A site built from helices that mix greasy and charged side chains poses a chemical problem: a binder must cover the leucine, valine and methionine without stranding the neighbouring charges away from water. The target here is a bacterial PspA/IM30 family protein, and the binder is a 63-residue miniprotein. Every structure and outcome below is computed, and none has been measured.

Target sequence: MFDELRQAFREALDNFNKELSRDQVSETADALLIEMKNEIISAKTQIAGLEDQLVKTMAEVADLAEDIVTAQRRQELARGISDEDTAGLAEDWLSKAKDQRTILLKKAGALQEEVEFRSQTIDEMYSRFKEAQLKQETLSTTSGRTAASESIKDVEELLDDLNLMAQNRTGDKTNNPTDEISVEETFQVELKELSSTQPLDVDSALDELKRRMDET

Starting binder: MRSRRGLSPPRRELREAALAVFEALPDTGDPEDRKLIIRLLSYFFDISEDEVIEIFSRLRRRR

In silico complex, binder last:
Amino acid sequence: MFDELRQAFREALDNFNKELSRDQVSETADALLIEMKNEIISAKTQIAGLEDQLVKTMAEVADLAEDIVTAQRRQELARGISDEDTAGLAEDWLSKAKDQRTILLKKAGALQEEVEFRSQTIDEMYSRFKEAQLKQETLSTTSGRTAASESIKDVEELLDDLNLMAQNRTGDKTNNPTDEISVEETFQVELKELSSTQPLDVDSALDELKRRMDET
Amino acid sequence: MRSRRGLSPPRRELREAALAVFEALPDTGDPEDRKLIIRLLSYFFDISEDEVIEIFSRLRRRR
Repeated sequence: MFDELRQAFREALDNFNKELSRDQVSETADALLIEMKNEIISAKTQIAGLEDQLVKTMAEVADLAEDIVTAQRRQELARGISDEDTAGLAEDWLSKAKDQRTILLKKAGALQEEVEFRSQTIDEMYSRFKEAQLKQETLSTTSGRTAASESIKDVEELLDDLNLMAQNRTGDKTNNPTDEISVEETFQVELKELSSTQPLDVDSALDELKRRMDET
Repeated sequence: MRSRRGLSPPRRELREAALAVFEALPDTGDPEDRKLIIRLLSYFFDISEDEVIEIFSRLRRRR
């Protein structure tokens, strides 16, 4: 699907270059610029869908992390009263929950990599679109026709608007649920349990990250 | 580095979700989980992985 958008953009660009090789600016060349613009917009919309999946996956990780802390506390209490049946159930659950946490984090990482890859591709598409538009403007100046210089500004504004819309989306419209997340055996490492009541330097680090969020 | 910042910052919802994971997932001994969290935080807050590692190092020194 994203590869199809890349291909459609490339074909429109190639056809645009053919049209301009005739030393004229035409309504066909204008239509091909609009087609390239629409492919960039469609590609950005697909990124918004991946970001929705990423938000949901990260929320699942956070919920699981809280459940793990709770289960660790129950395991400690059960061991403190020598209730080995309860402690054993907690241990079994914790082992599976930690494996699932790693799987969800790998899924989140794969989604983030795909978003980053597609964003770079959109940057390339946008750069090629700008070059095509400037080429058309140059030919229009030479031929006495005026190219619309506002097309570059329009794409920049639309990309910014799409980013805002993605931030404000309330629905789940992603059609890319399947990422090939390689499921590997997680390495079991003995974990030192963190106290949820650990003070202040954690809070300071979190405050700094929250502050950086507000600056954007 | 700067080219990532030339388009748009990641959505606020993504940053909020990443922060929620960081708050709910105290330092684990699992190196794979830590690596994934470092990469995600670096991406969402547009800071280097070394800066994220420094933050985790500060948290570890309190133990």

Each mutant is made from, and compared with, the best design so far, initially the starting binder. Replacements always refer to the binder.

Problem: Loop residue Leu7 grazes target Ser119 and Asp123, while Arg63 has no steady contact. What does Leu7Phe/Arg63Gln do?

Solution: The pair is predicted to be neutral. Phe7 packs on target Glu116 and Ser119, and Gln63 stays free. These polar neighbours probably offer a ring little reward.

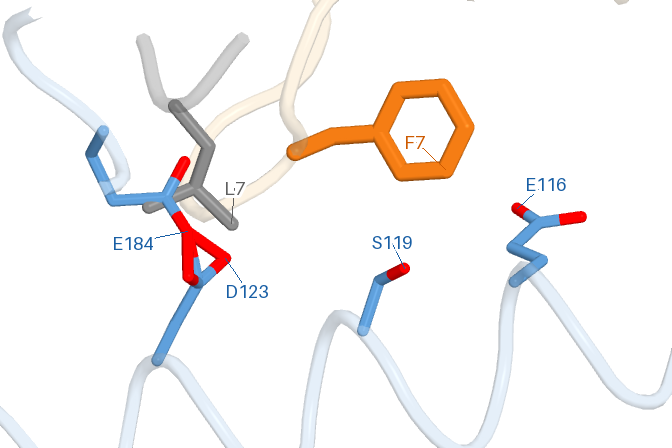
Leu7Phe near target Glu116, Ser119 and Asp123, with the old side chain gray, the new one orange and target residues blue. These views use one predicted model apiece and draw its polar contacts as dashes; only those that persist from model to model count as bonds in the text.

Problem: Leu19, in helix 1, rests on target Leu209 and Lys210. How does Leu19Gln fare?

Solution: The prediction is neutral. Gln19 holds neither contact, suggesting that this hydrophobic patch is dispensable in the starting design.

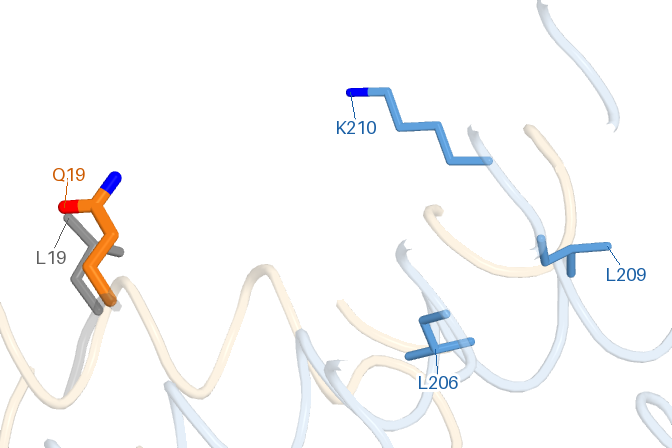
Leu19Gln with target Leu206, Leu209 and Lys210.

Problem: Glu23 in helix 1 brushes target Leu206, and loop residue Ile47 packs on target Arg212. What follows from Glu23Asn/Ile47Thr?

Solution: This mutant is also predicted to be neutral. Both contacts disappear, so neither seems to contribute much.

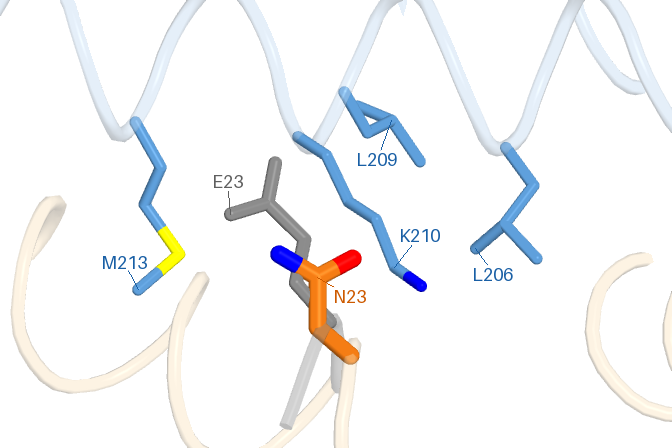
Glu23Asn with target Leu206, Lys210 and Met213.

Problem: Leu59, in helix 3, lies lightly against target Val202 and Ala205. What is the effect of Leu59Tyr?

Solution: No real change is predicted. Tyr59 only skims target Leu206, apparently trading one marginal contact for another.

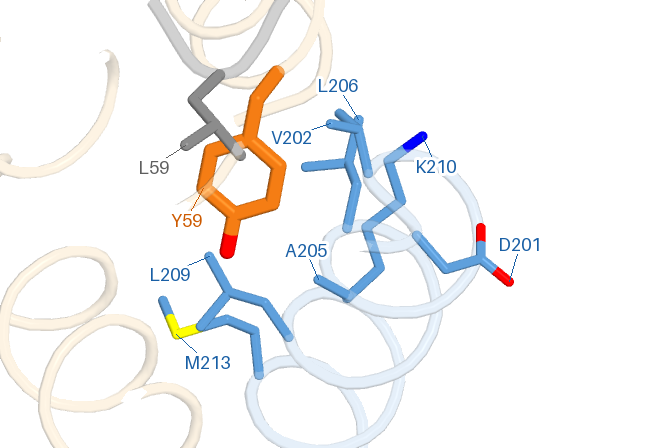
Leu59Tyr with target Val202, Ala205 and Leu206.

Problem: Arg11 in helix 1 packs on target Glu51 and Ala166 and forms a salt bridge with Asp52; Leu19 meets target Leu209 and Lys210. What about Arg11Glu/Leu19Pro?

Solution: Despite a charge reversal and a proline in a helix, the result is predicted to be neutral. Glu11 grazes target Val55 and Pro19 has no steady partner. New contacts, including binder Pro10 and Phe44 on target Val55, may offset the losses.

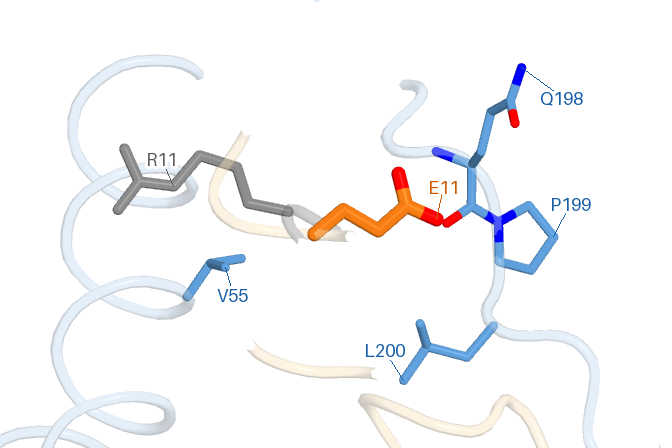
Arg11Glu with target Val55 and Pro199, the old binder laid onto the new pose.

Problem: Glu13 in helix 1 packs on target Val55 near the like-charged Asp52, and Glu23 brushes target Leu206. How does Glu13Ile/Glu23Lys compare?

Solution: It comes out neutral in the prediction. Ile13 scarcely reaches target Val55, Lys23 is free, and binder Arg11 loses its bridge to target Asp52. Relieved repulsion may be cancelled by weaker contacts.

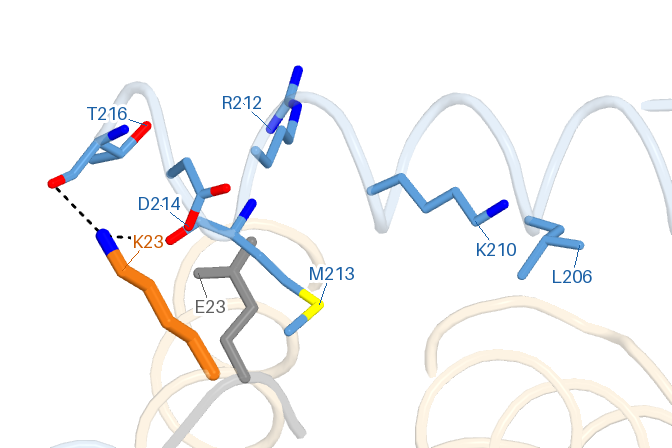
Glu23Lys with target Leu206, Lys210 and Asp214.

Problem: Leu36, in helix 2, packs on target Leu105 and Lys106. What does Leu36Ile do?

Solution: This replacement is predicted to be strongly beneficial and is carried forward. Ile36 keeps both partners, but the pose shifts: binder Phe44 gains target Gln112, while binder Asp33 loses its bridge to target Arg101. Isoleucine branches closer to the backbone and may seat the helix better, though the contacts alone do not explain so large a gain.

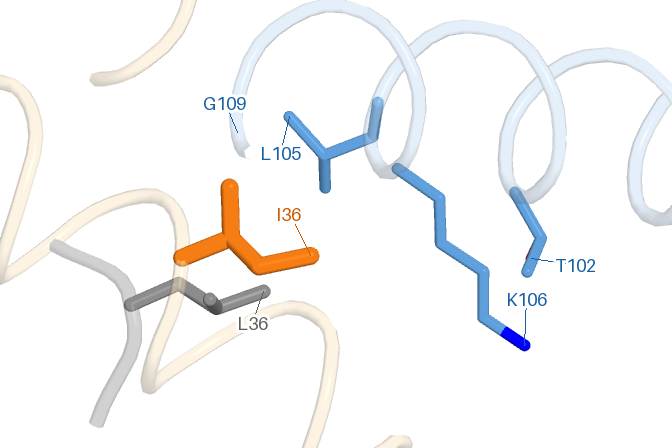
Leu36Ile with target Thr102, Leu105, Lys106 and Gly109.

Problem: In the loops, Pro10 has no steady contact and Leu25 packs on target Ala65 and Arg101. How does Pro10Ala/Leu25Glu fare?

Solution: The pair is predicted to be strongly deleterious. Ala10 grazes target Glu51 and Val55, while Glu25 bridges to target Arg101 but leaves Ala65. A salt bridge may be a poor substitute for nonpolar cover here, although losing proline's rigidity could also matter.

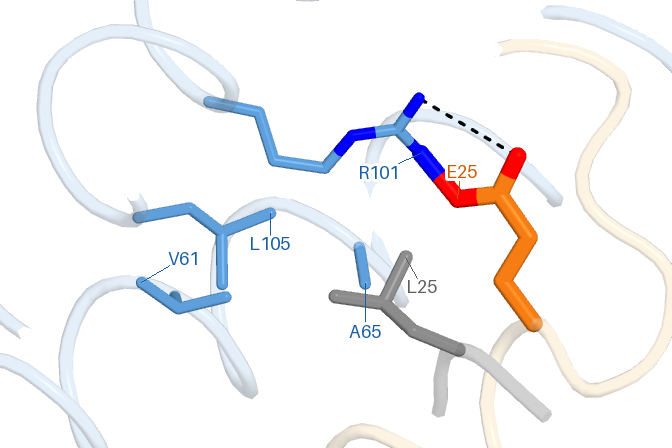
Leu25Glu with target Val61, Ala65, Arg101 and Leu105.

Problem: Loop residue Arg2 has no steady partner, whereas Leu14 in helix 1 packs on target Glu51, Leu54 and Val55. What comes of Arg2Lys/Leu14Tyr?

Solution: A strongly deleterious effect is predicted. Lys2 remains free, and Tyr14 keeps target Glu51 and Val55 but loses Leu54. The ring may be too bulky to sit as leucine does.

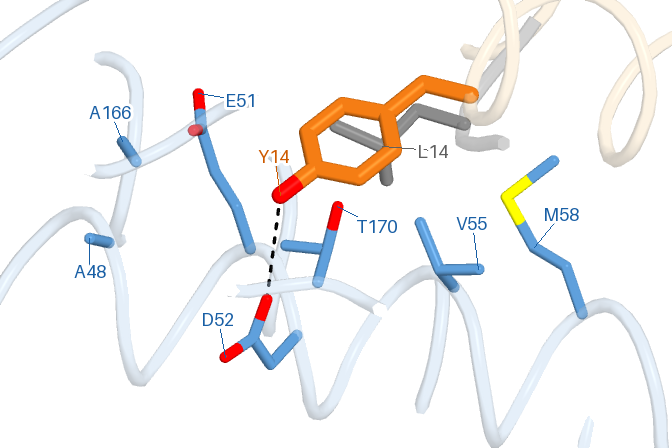
Leu14Tyr with target Glu51, Val55 and Met58.

Problem: Asp27 sits in a loop without steady target contact. What happens with Asp27Glu?

Solution: The replacement is predicted to be deleterious. Glu27 is equally unengaged, yet binder helix 1 loses contacts with target Val55, Met213 and Asp214. No direct contact explains this; the shorter aspartate may help shape the loop.

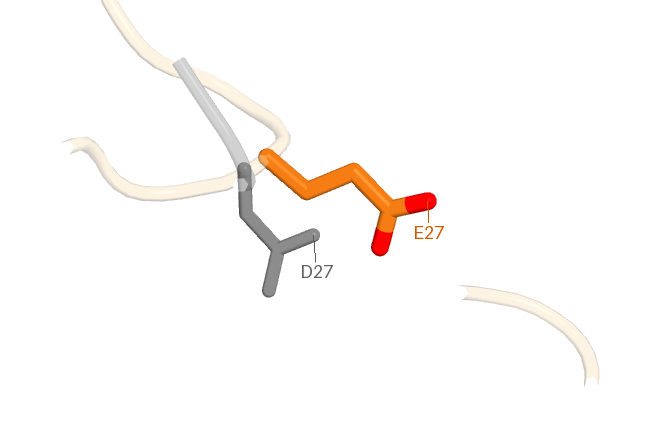
Asp27Glu, with no target residue close enough to be drawn.

Problem: Val21 in helix 1 packs on target Met58 and Val61, and Leu25 on target Ala65 and Arg101. What is the effect of Val21Ala/Leu25Val?

Solution: Together they are predicted to be strongly deleterious. Ala21 only brushes target Met58, Val61 and Ala62, and Val25 retains just Arg101. Shortening two nearby side chains probably leaves this surface underpacked.

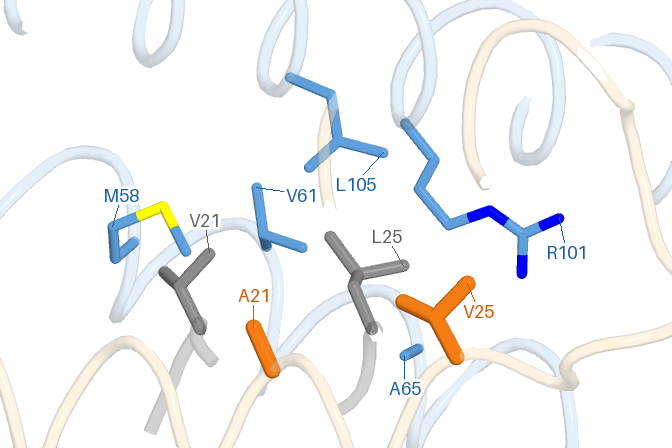
Val21Ala/Leu25Val with target Met58, Val61, Ala65 and Arg101.

Problem: Arg12 in helix 1 packs on target Met213 and bridges to Asp214, while Phe45 in helix 2 packs on target Leu209. How does Arg12Gly/Phe45Ala compare?

Solution: The prediction is strongly deleterious. Neither new residue holds the target, and binder Arg15, Glu16 and Leu19 also lose packing in this region. Removing a large ring and putting flexible glycine in a helix could each be costly.

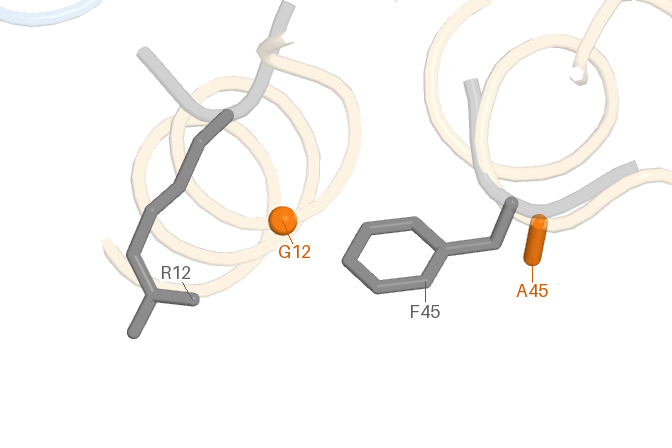
Arg12Gly/Phe45Ala, the old binder laid onto the new pose, with no target residue close enough to be drawn.

Problem: Tyr43 in helix 2 packs on target Gln112, Val115 and Glu116, and loop residue Asp46 grazes target Arg212. What does Tyr43Phe/Asp46Trp do?

Solution: This mutant is predicted to be strongly deleterious. Phe43 keeps target Gln112 and Glu116 but loses Val115, while Trp46 reaches target Phe187. The polar surroundings may prefer tyrosine's hydroxyl, or the bulky tryptophan may displace the binder.

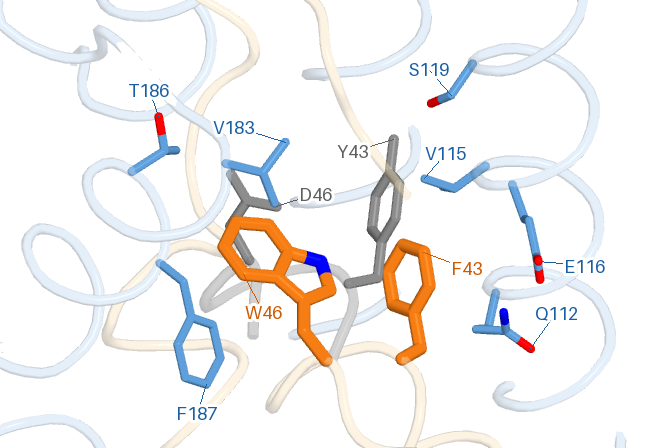
Tyr43Phe/Asp46Trp with target Gln112, Val115, Glu116 and Phe187.

Problem: Leu14 packs on target Glu51, Leu54 and Val55, and Ile47 now just brushes target Leu209 and Arg212. What about Leu14Phe/Ile47Val?

Solution: The pair is predicted to be strongly deleterious, and the binder takes a different pose. Val47 loses contact, and Phe14, like Tyr14, misses target Leu54. Both results suggest that a ring fits poorly at position 14, though neither mutant isolates it.

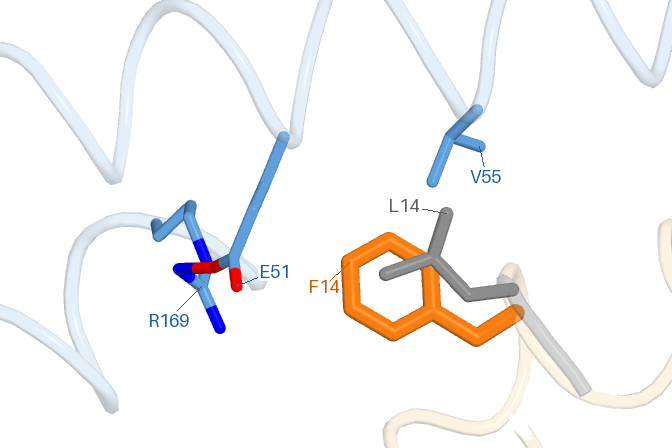
Leu14Phe with target Glu51, Val55 and Arg169, the old binder laid onto the new pose.

Problem: Arg2 is free, while Arg15 in helix 1 packs on and hydrogen-bonds to target Thr216 and Met213, the latter through its backbone. What follows from Arg2Ser/Arg15Asp?

Solution: Strongly deleterious is the predicted verdict, again with a different pose. Neither new residue makes steady contact. Aspartate probably lacks both the reach and the hydrogen-bond donors that arginine supplies.

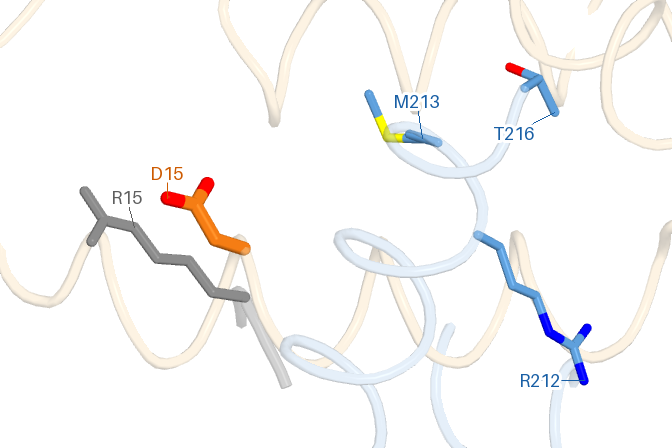
Arg15Asp with target Arg212, Met213 and Thr216.

Problem: Asp46 grazes target Arg212, and Arg58 in helix 3 skims target Leu200 through Asp203, plus Ala205. How does Asp46Thr/Arg58Asn fare?

Solution: It is predicted to be deleterious. Thr46 is unengaged, while Asn58 packs on target Leu200 and hydrogen-bonds to its backbone. That may not repay the removal of two charges lying near opposite ones on the target.

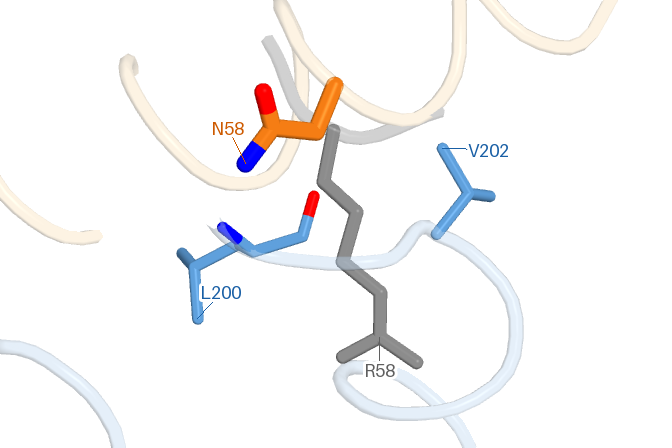
Arg58Asn with target Leu200 and Val202, the old binder laid onto the new pose.

Problem: Arg2 has no steady contact, and Ala17 in helix 1 packs on target Met58. What is the effect of Arg2Pro/Ala17Leu?

Solution: The pair is predicted to be beneficial, and both replacements join Leu36Ile in the best design so far. Pro2 stays free, while Leu17 spans target Met58 and Ala59. Binder Leu14, Val21 and Ala24 gain packing on target Met58, Ala62 and Ala65, respectively. Fuller nonpolar cover probably outweighs the lost salt bridges of binder Arg11 and Arg12, though Pro2 may contribute.

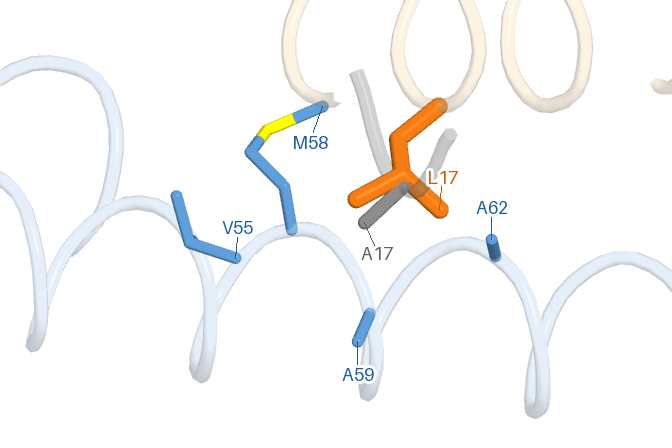
Ala17Leu with target Val55, Met58, Ala59 and Ala62.

Problem: Arg11 now grazes target Asn168, and Leu40 in helix 2 packs on target Met58, Ala108 and Gln112. What does Arg11Ala/Leu40Val do?

Solution: A strongly deleterious result is predicted, in a different pose. Ala11 brushes target Ser196, and Val40 keeps target Met58 and Ala108 but trades Gln112 for Leu54. Valine may be too short to span the two target helices as leucine does, although the Arg11 replacement cannot be ruled out.

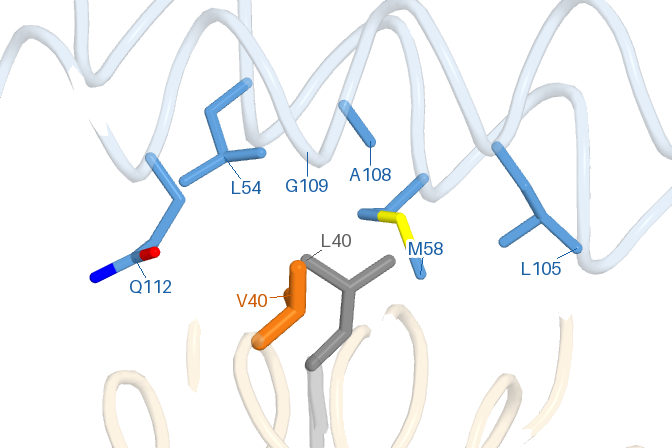
Leu40Val with target Leu54, Met58, Ala108 and Gln112.

The overall best design is Arg2Pro/Ala17Leu/Leu36Ile, predicted to be a large improvement on the start, with a confidently modelled interface.

Final binder: MPSRRGLSPPRRELRELALAVFEALPDTGDPEDRKIIIRLLSYFFDISEDEVIEIFSRLRRRR

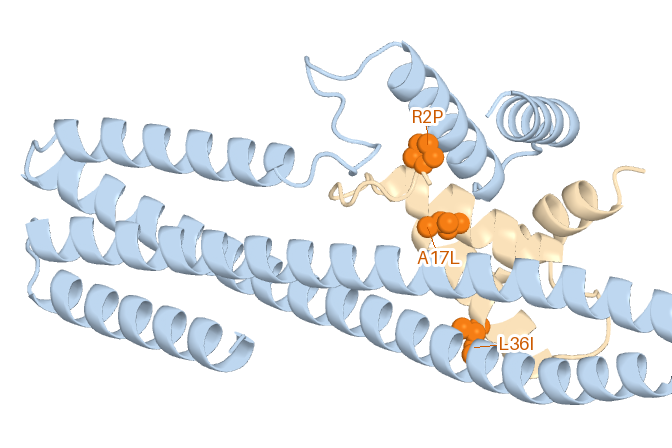
The final complex, with the target pale blue, the binder pale orange and the side chains that differ from the start as orange spheres.

For this target, the predictions favor a continuous aliphatic stripe, binder Leu14, Leu17 and Val21, along the target helix from Leu54 to Ala62, with binder Leu25 against target Arg101. On binder helix 2 they favor isoleucine at 36 against target Leu105 and Lys106, the clearest single gain, and leucine at 40 between target Met58 and Gln112. Aromatic binder residues Tyr43, Phe44 and Phe45 extend the packing over target Glu116, Leu54 and Phe187. Around this core, binder Asp30 and Asp33 pair with target Arg101, Glu32 with target Lys106, and Arg39 with target Glu113, though no mutant replaces these.

The predictions argue against rings at binder position 14, smaller side chains at 21, 25, 40 and 45, and acids at 15 and 25, with the caution that all come from paired replacements. They also favor keeping Asp27, showing that even a loop residue with no steady target contact can matter.